# Side-chain replacements in a nanobody against thiamine-phosphate synthase

The target is thiamine-phosphate synthase from Eubacteriales: MNLLKRDHDILYLIASLEAGEDRINEALKAGVDVIQLREKGISSAEYLKRARLIRRMASLYDVTFIINDRVDIAVLSDADGVHLGRSDLPVSEARKLMGEHRLIGATARTPKEAQKAQADGADYIGSGAWFSTRTKSDAVFLSRETYGKIRRSLVIPSLAVGGITAENCREPIAMGADGVAVSAGLLGESDIQNAVLLFRANMQQ

The starting nanobody, numbered sequentially like the target: QVQLQESGGGLVQAGGSLRLSCAVSGIIPGLYRAYWYRQAPGKQRELVAIINVLGFTLYADSAKGRFTISRDNTKNTVYLQMDNLKPEDTAVYYCNAARGFASYWGQGTQVTVSS

The predicted pose of the binder on its target:
């Protein structure tokens, strides 16, 4: 199946196992489309161990599984893909290791970055921050104007990221995002299943 | 080619029942999450029900206790049983099938509940 843009609103979960295995399980069960495992400050061996656990959980619910930054962990855990930040391996180099069938996502903050990642074979783009930085002065904030230019330069899926909650997710969707990538806005809720329902309801239209 | 085709809509009196069907082709049976949405004239599309690949279901508050989502993987078909229908349930009902970064919508089926 190609990653074709159709009338869909991708609910993409970014998580560390620090959020709790049970809470992640509830999100997968309730129907997030994609889970990215994102771990910082842990050993490669521990990251691989966690990746294999999330692989099993995601397979149970047929949720697409992505590893953040680490191409080696993605391959070794049999992840469906990898997401590359601006300081990670270039998309073209990661493709050599991932093969033709695994997904590569890339972060882009400018139309030029988005165009290059797409041309190099990225399967989707994440762009932010939309909202997460409204409390921090040193955060890199993505203007709505710049996002409009990014979105127009893409034929692959575009995900809004950074500070997304069920209450604000309609804005990036209205501006043409194909979905949202969320972490605390979903995993910080007391009722995970209800949070997924609310995201689904509020992303429509 | 993935295709979704809803059927089973129509005119029904308040208190009545309807069973909607969504025939799915081009996706392996059971390897997708399925949804029912509805849209009344002049209103935003709203979620009605979710069923995951293992058959776990979730319902919007407006549907709880009256509607049941189910699937038959041998027919690759998703159902919405709607009981105790109210005029407020009048809408076009859409099925949606999703897997990973892809999802597909049917064209919708009209449900009209008269008083």
């Amino acid at each position: 199946m190609n990653l074709l843009k159709r009338d869909h609103d991708i609910l993409y979960l970014i998580a560390s196992l620090e959020a709790g295995e049970d809470r992640i399980n509830e999100a997968l069960k309730a129907g997030v489309d994609v889970i990215q495992l994102r771990e910082k400050g842990i050993s490669s061996a521990e990251y691989l161990k966690r990746a294999r656990l999330i692989r099993r959980m995601a397979s149970l619910y047929d949720v697409t599984f992505i590893i953040n930054d680490r191409v080696d962990i993605a391959v070794l855990s049999d992840a469906d893909g990898v997401h590359l930040g601006r300081s990670d391996l270039p998309v073209s180099e990661a493709r050599k290791l991932m093969g033709e069938h695994r997904l590569i996502g890339a972060t882009a903050r400018t139309p030029k970055e988005a165009q290059k990642a797409q041309a190099d074979g990225a399967d989707y783009i994440g762009s932010g921050a939309w909202f997460s930085t409204r409390t921090k002065s040193d955060a890199v904030f993505l203007s709505r104007e710049t996002y409009g230019k990014i979105r127009r330069s893409l034929v692959i899926p575009s995900l809004a990221v950074g500070g997304i909650t069920a209450e604000n997710c309609r804005e990036p969707i209205a501006m043409g995002a194909d979905g949202v990538a969320v972490s605390a806005g979903l995993l910080g809720e007391s009722d995970i299943q209800n949070a997924v329902l609310l995201f689904r309801a509020n992303m429509q239209q | 080619q993935v295709q979704l085709q809803e059927s089973g809509g129509g005119l029904v009196q308040a208190g009545g029942s309807l069973r909607l069907s969504c025939a799915v082709s081009g996706i392996i049976p059971g390897l997708y999450r399925a949804y029912w949405y509805r849209q009344a004239p002049g209103k935003q599309r709203e979620l009605v029900a979710i069923i995951n690949v293992l058959g776990f279901t979730l319902y919007a508050d407006s549907a709880k206790g009256r509607f049941t989502i189910s699937r038959d993987n041998t027919k690759n078909t998703v159902y919405l049983q709607m009981d105790n229908l109210k005029p407020e349930d009048t809408a076009v009902y859409y099925c949606n099938a999703a897997r990973g970064f892809a999802s597909y919508w049917g064209q919708g089926t009209q449900v009209t509940v008269s008083s």

All structures and binding effects here are computed rather than measured, and they may be mistaken.

## Arg99Ser

Arg99, in the binder's CDR3, lies against Asp62 in a target loop and forms a salt bridge with it. What happens when a small, neutral serine takes its place?

The replacement is computed to be favorable, and this candidate becomes the running best. Ser99 hydrogen-bonds to Asp62. A short side chain may satisfy the carboxylate without the cost of immobilizing a long, flexible arginine.

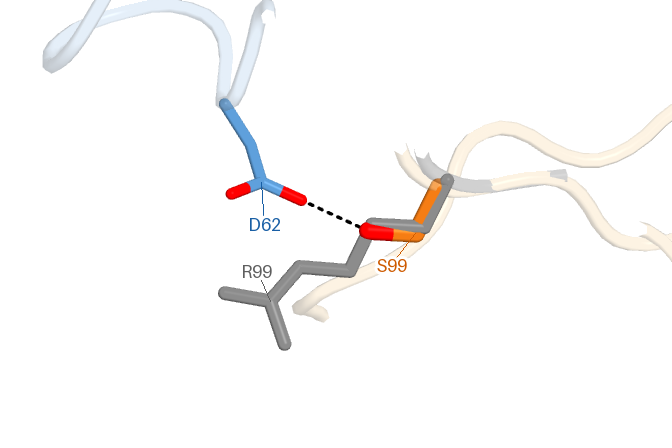
Arg99Ser beside target Asp62, with the old side chain gray, the new one orange and target residues blue. Each close-up shows one of several predicted models, with close polar atoms joined by dashes; the text counts only contacts that most of the models share.

## Asn96Glu

The binder's Asn96, also in CDR3, only grazes His8 in a loop near the target's N-terminus. How does a longer, negatively charged glutamate fare?

Predicted affinity falls sharply, so Asn96 stays. The candidate has no reliable docked arrangement. Asparagine's faint contact does not explain so large an effect.

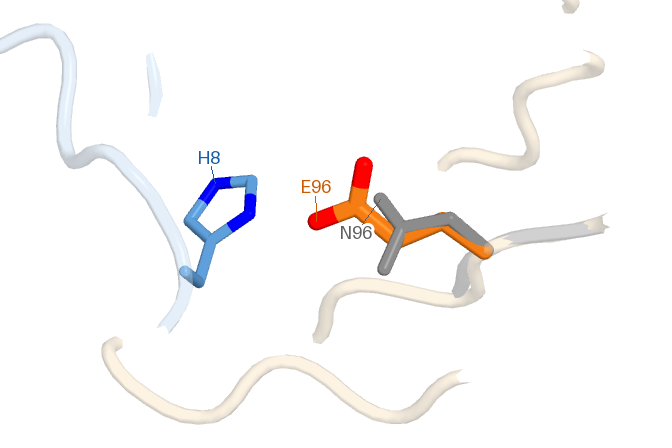
Asn96Glu near target His8, overlaid on the earlier design's pose.

## Phe56Tyr

In the binder's CDR2, Phe56 rests against Lys29 and Gln193, both in target helices. What does adding a hydroxyl to its ring do?

This candidate is predicted to bind much more weakly, and phenylalanine is kept. Tyr56 still meets Lys29 but loses Gln193, while the binder's Asn96 gains a hydrogen bond to target His8. The hydroxyl may shift the ring away from a position where it can reach both helices.

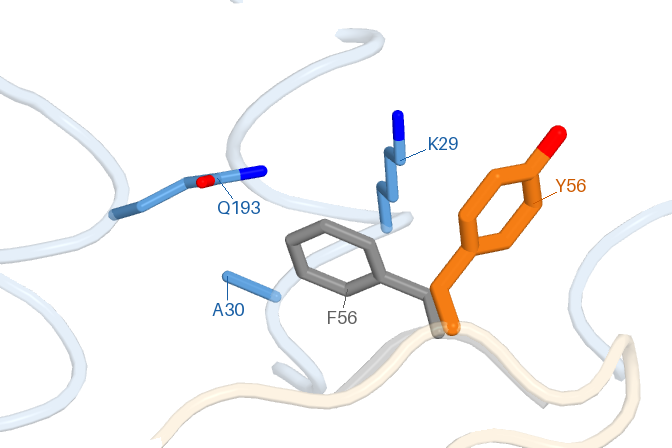
Phe56Tyr with target Lys29, Ala30 and Gln193.

## Phe101Tyr

Phe101 of the binder's CDR3 sits among the target's strand residues Ile10, Tyr12, Val34, Leu103 and Tyr124, along with Pro157. How does tyrosine compare here?

It ranks far lower and is dropped. No dependable pose emerges. The surroundings are largely hydrophobic, so a hydroxyl probably either crowds them or is buried without a good hydrogen-bond partner.

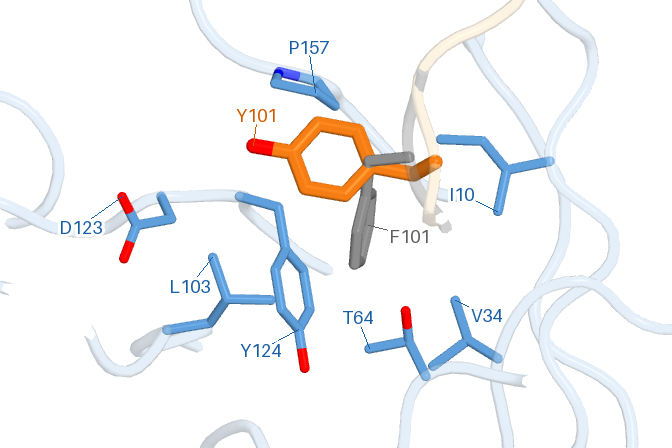
Phe101Tyr overlaid on the earlier pose, among target Ile10, Val34, Leu103, Tyr124 and Pro157.

## Ser103Gly

The binder's Ser103, in CDR3, presses against target His8 and hydrogen-bonds to it. What follows from removing its side chain?

Predicted affinity rises, and Gly103 joins Ser99 in the running best. Glycine only brushes target Asp7 and His8, but other binder residues step in: Tyr35 settles against His8, Asn96 hydrogen-bonds to it, and Trp105 hydrogen-bonds to the backbone of Asp7. The extra room or backbone freedom may let this target loop sit better against the nanobody.

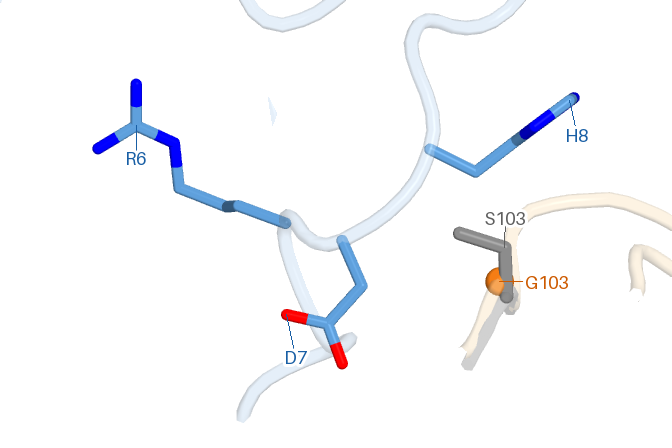
Ser103Gly next to target Arg6, Asp7 and His8.

## Asn96Glu with Gly103 in place

The binder's Asn96 now hydrogen-bonds to target His8. What does glutamate do in this setting?

The candidate is far less likely to bind, by the model, and is set aside. Its placement on the target is uncertain. Glutamate can also hydrogen-bond to histidine, but its extra length and charge may not suit the local arrangement in this design.

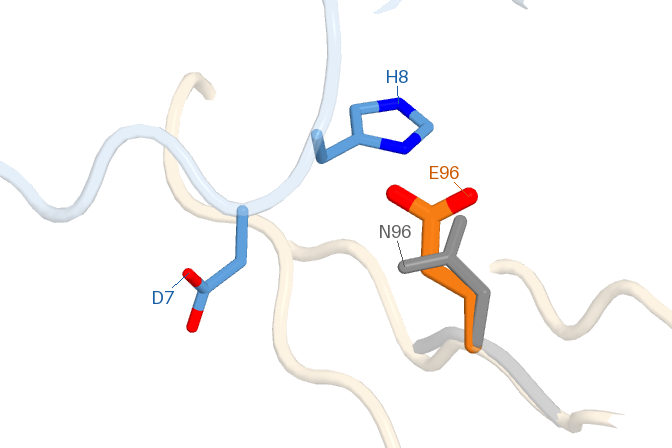
Asn96Glu beside target Asp7 and His8, superimposed on the earlier pose.

## Asn96Asp

Aspartate has nearly the shape of the binder's Asn96, but swaps the amide that bonds to target His8 for a carboxylate. How does it compare?

It is computed to be strongly unfavorable, leaving the running best unchanged. No convincing complex is found. Length alone therefore seems not to explain glutamate's result. In this design, a charge near target Asp7 or the loss of the amide's hydrogen-bond donor could matter.

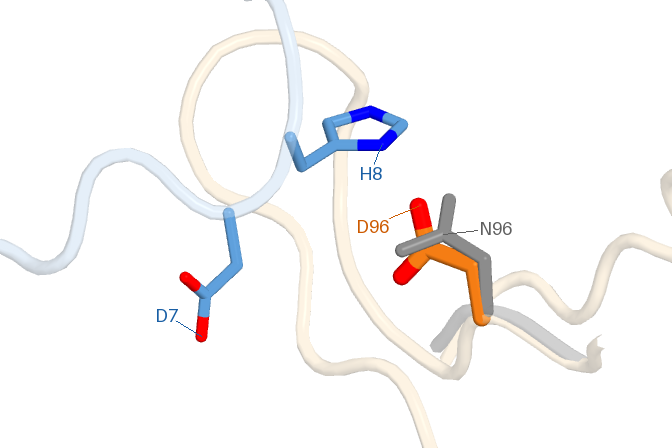
Asn96Asp near target Asp7 and His8, placed on the earlier pose.

## Leu31Val, Tyr59Pro and Asn96Ile

The binder's Leu31 in CDR1 skims target Asp62, Tyr59 in CDR2 skims target Leu197, and Asn96 hydrogen-bonds to target His8. What if they become valine, proline and isoleucine, respectively?

Predicted affinity falls steeply, and none of the replacements is kept. The pose is unreliable. Isoleucine's side chain cannot hydrogen-bond to His8, and proline may distort the nanobody's backbone, but the effects cannot be separated.

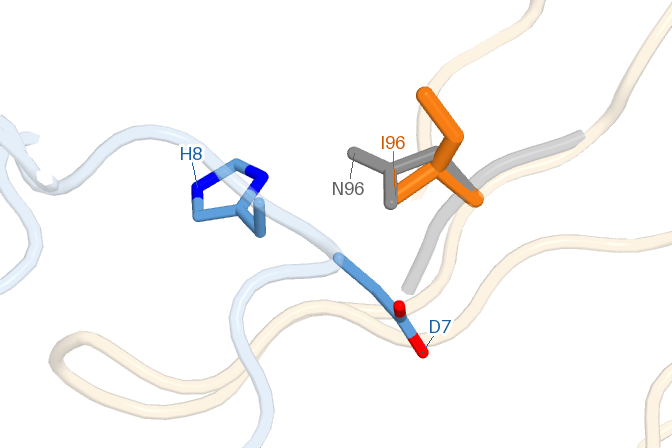
Asn96Ile with target Asp7 and His8, overlaid on the earlier pose.

## Gly103Glu

The binder's Gly103 makes only light contact with target Asp7 and His8. What is the effect of a glutamate here?

This candidate ranks far below the running best, so glycine remains. The model cannot place it with confidence. Glutamate probably fills space that the target loop needs, and it brings negative charge near the target's Asp7 and Asp9. Crowding would also fit glycine's advantage over serine.

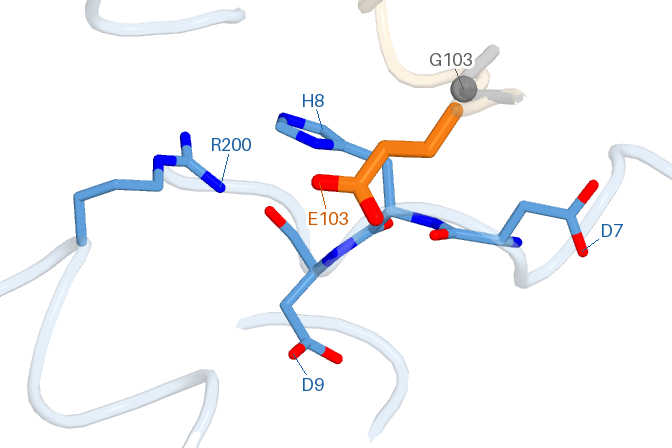
Gly103Glu on the earlier pose, with target Asp7, His8, Asp9 and Arg200.

## Leu31Met, Leu58Glu and Tyr59Phe

Leu58, in the binder's CDR2, lies against the target's helical Ala30, Gln193 and Leu197. The binder's Leu31 and Tyr59 just reach target Asp62 and Leu197, respectively. How does a candidate with Met31, Glu58 and Phe59 fare?

It is predicted to bind far more weakly and is not carried forward. No trustworthy pose results. A carboxylate on the mostly nonpolar patch under Leu58 is a plausible cause, though that replacement is not tested alone.

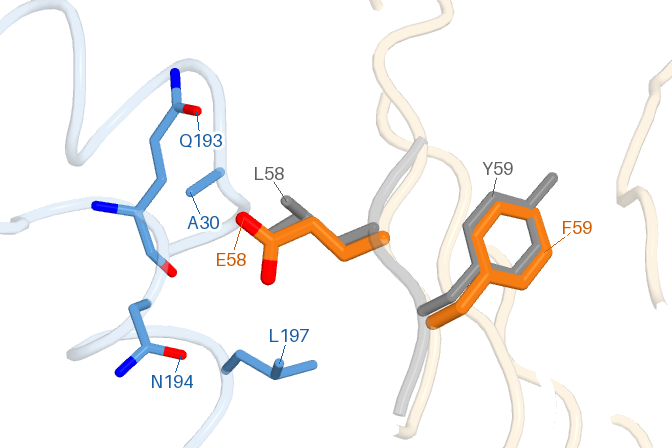
Leu58Glu and Tyr59Phe laid over the earlier pose, near target Ala30, Gln193, Asn194 and Leu197.

## Arg33Leu, Phe56Asn and Gly103Glu

Arg33, in the binder's CDR1, rests against target Gly31 and Asp33, forms a salt bridge with Asp33 and hydrogen-bonds to the backbone of Asp62. The binder's Phe56 meets target Lys29 and Gln193, and its Gly103 grazes target Asp7 and His8. What comes of combining Leu33, Asn56 and Glu103?

The combination is computed to be highly unfavorable and is discarded. It has no well-defined pose. Gly103Glu already causes a large drop by itself, so this result says little about the other replacements.

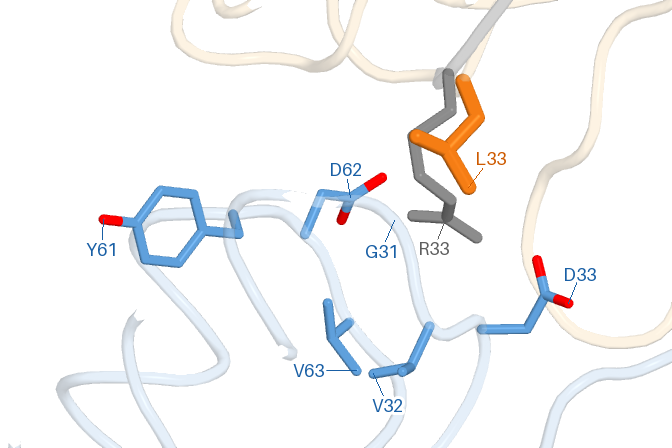
Arg33Leu near target Gly31, Asp33 and Asp62, shown on the earlier pose.

## Arg33Ile

Here only the binder's Arg33 changes, with its salt bridge to target Asp33 and its hydrogen bond to the Asp62 backbone. How does a branched, nonpolar isoleucine do?

By the model, binding becomes much less likely, and arginine is retained. No secure docking is found. Isoleucine, like leucine, offers neither positive charge nor a side-chain hydrogen-bond donor, which probably leaves these target groups without a partner.

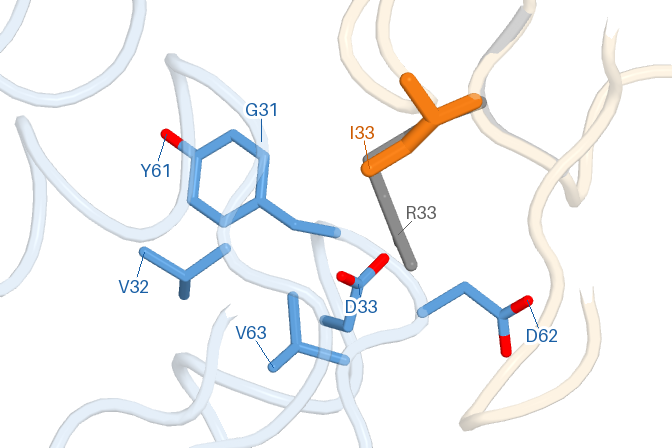
Arg33Ile superimposed on the earlier pose, beside target Gly31, Asp33 and Asp62.

## Asn96Pro

Proline has a ring that restricts the backbone. What happens when it replaces the binder's Asn96, the hydrogen-bond partner of target His8?

The candidate ranks much lower, and the running best stands. Its pose is uncertain. Proline cannot make the side-chain hydrogen bond and lacks a backbone NH, so it may also disturb the base of CDR3.

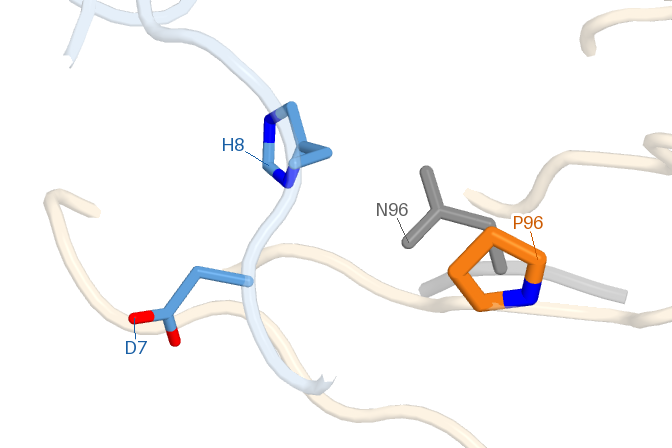
Asn96Pro alongside target Asp7 and His8.

## Ser99Thr

The binder's Ser99 hydrogen-bonds to target Asp62. Threonine keeps the hydroxyl and adds a methyl group, so how do the two compare?

Predicted affinity falls, and serine stays. Thr99 makes only glancing contact with Asp62, without the hydrogen bond, and the binder's Tyr104 loses its contact with target Lys5. The methyl may turn the hydroxyl away or nudge CDR3.

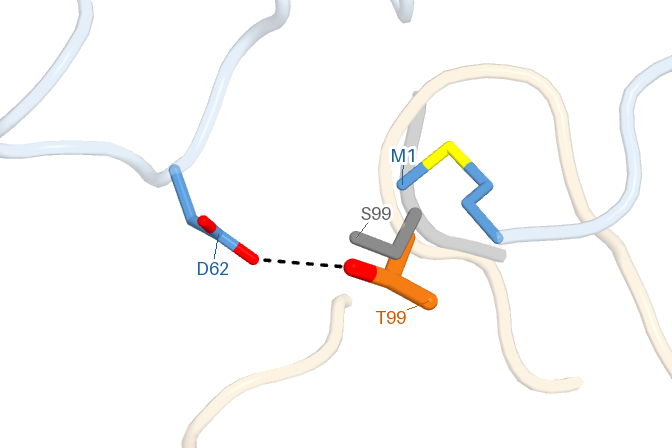
Ser99Thr with target Met1 and Asp62.

## Leu54Val, Asn96Glu and Ala102Thr

Leu54, in the binder's CDR2, leans on the target's helical Leu60 and Tyr61. In the binder's CDR3, Asn96 hydrogen-bonds to target His8, while Ala102 has no lasting target contact. What do Val54, Glu96 and Thr102 do together?

This candidate is predicted to bind more tightly and becomes the running best. Val54 keeps Tyr61 but gives up Leu60. Glu96 both hydrogen-bonds to His8 and lies against it, and Thr102 lightly touches the same histidine. In the binder's framework, Arg45 gains a hydrogen bond to target Gln204, while Trp105 loses its bond to the backbone of target Asp7.

Glu96 alone is strongly unfavorable in the same background, so its effect appears to depend on one or both companions. Thr102 might help arrange CDR3 around His8, but no single replacement can be credited with the gain.

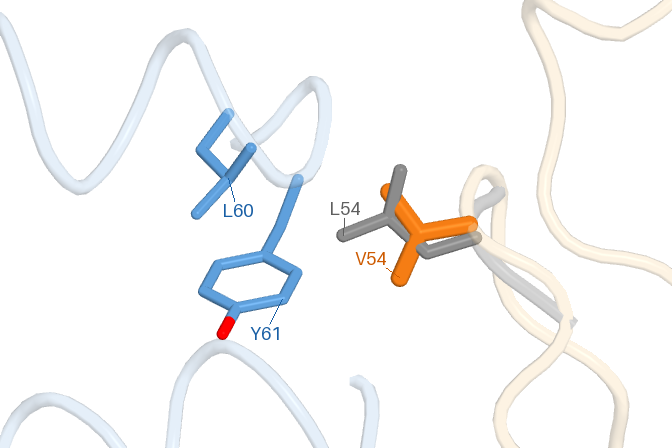
Leu54Val against target Leu60 and Tyr61.

## The resulting design

The best design overall carries Leu54Val, Asn96Glu, Arg99Ser, Ala102Thr and Ser103Gly. It ranks far higher than the starting nanobody, and its interface is predicted with confidence.

Its sequence is: QVQLQESGGGLVQAGGSLRLSCAVSGIIPGLYRAYWYRQAPGKQRELVAIINVVGFTLYADSAKGRFTISRDNTKNTVYLQMDNLKPEDTAVYYCEAASGFTGYWGQGTQVTVSS

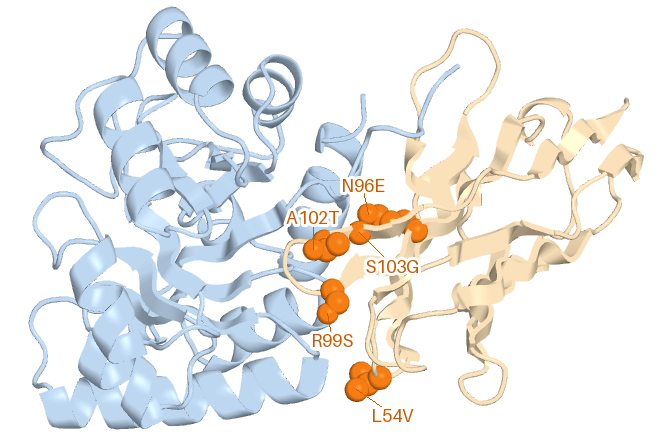
The whole final complex, with the target pale blue, the binder pale orange and the side chains that differ from the start as orange spheres.

## What this target wants from a binder

The predictions favor phenylalanine at binder position 101, against the target's Ile10, Tyr12, Val34, Leu103 and Tyr124, and at position 56, against its Lys29 and Gln193. They also favor arginine at binder position 33, paired with target Asp33 and the Asp62 backbone, and a small serine at 99 that hydrogen-bonds to the Asp62.

Around target His8, they favor glycine at binder position 103 and a hydrogen-bonding partner at 96. That partner can be asparagine, or glutamate when accompanied by Val54 and Thr102.

Other modelled contacts are not tested individually. In the binder's CDR2, Asn52 hydrogen-bonds to the backbone of target Lys29, Val53 and Val54 cover target Tyr61, and Leu58 meets target Ala30 and Gln193. The binder's Tyr35, Tyr37, Gln44, Arg45 and Leu47 together engage the target's C-terminal stretch from Leu197 to Gln205, and Trp105 bonds to the backbone of target Arg6.

The predictions argue against tyrosine at binder positions 56 and 101, isoleucine at 33, threonine or arginine at 99, glutamate at 103, and aspartate, proline or an unaccompanied glutamate at 96. A replacement that is unfavorable alone can still belong to a favorable combination, so each is best judged within the design that carries it.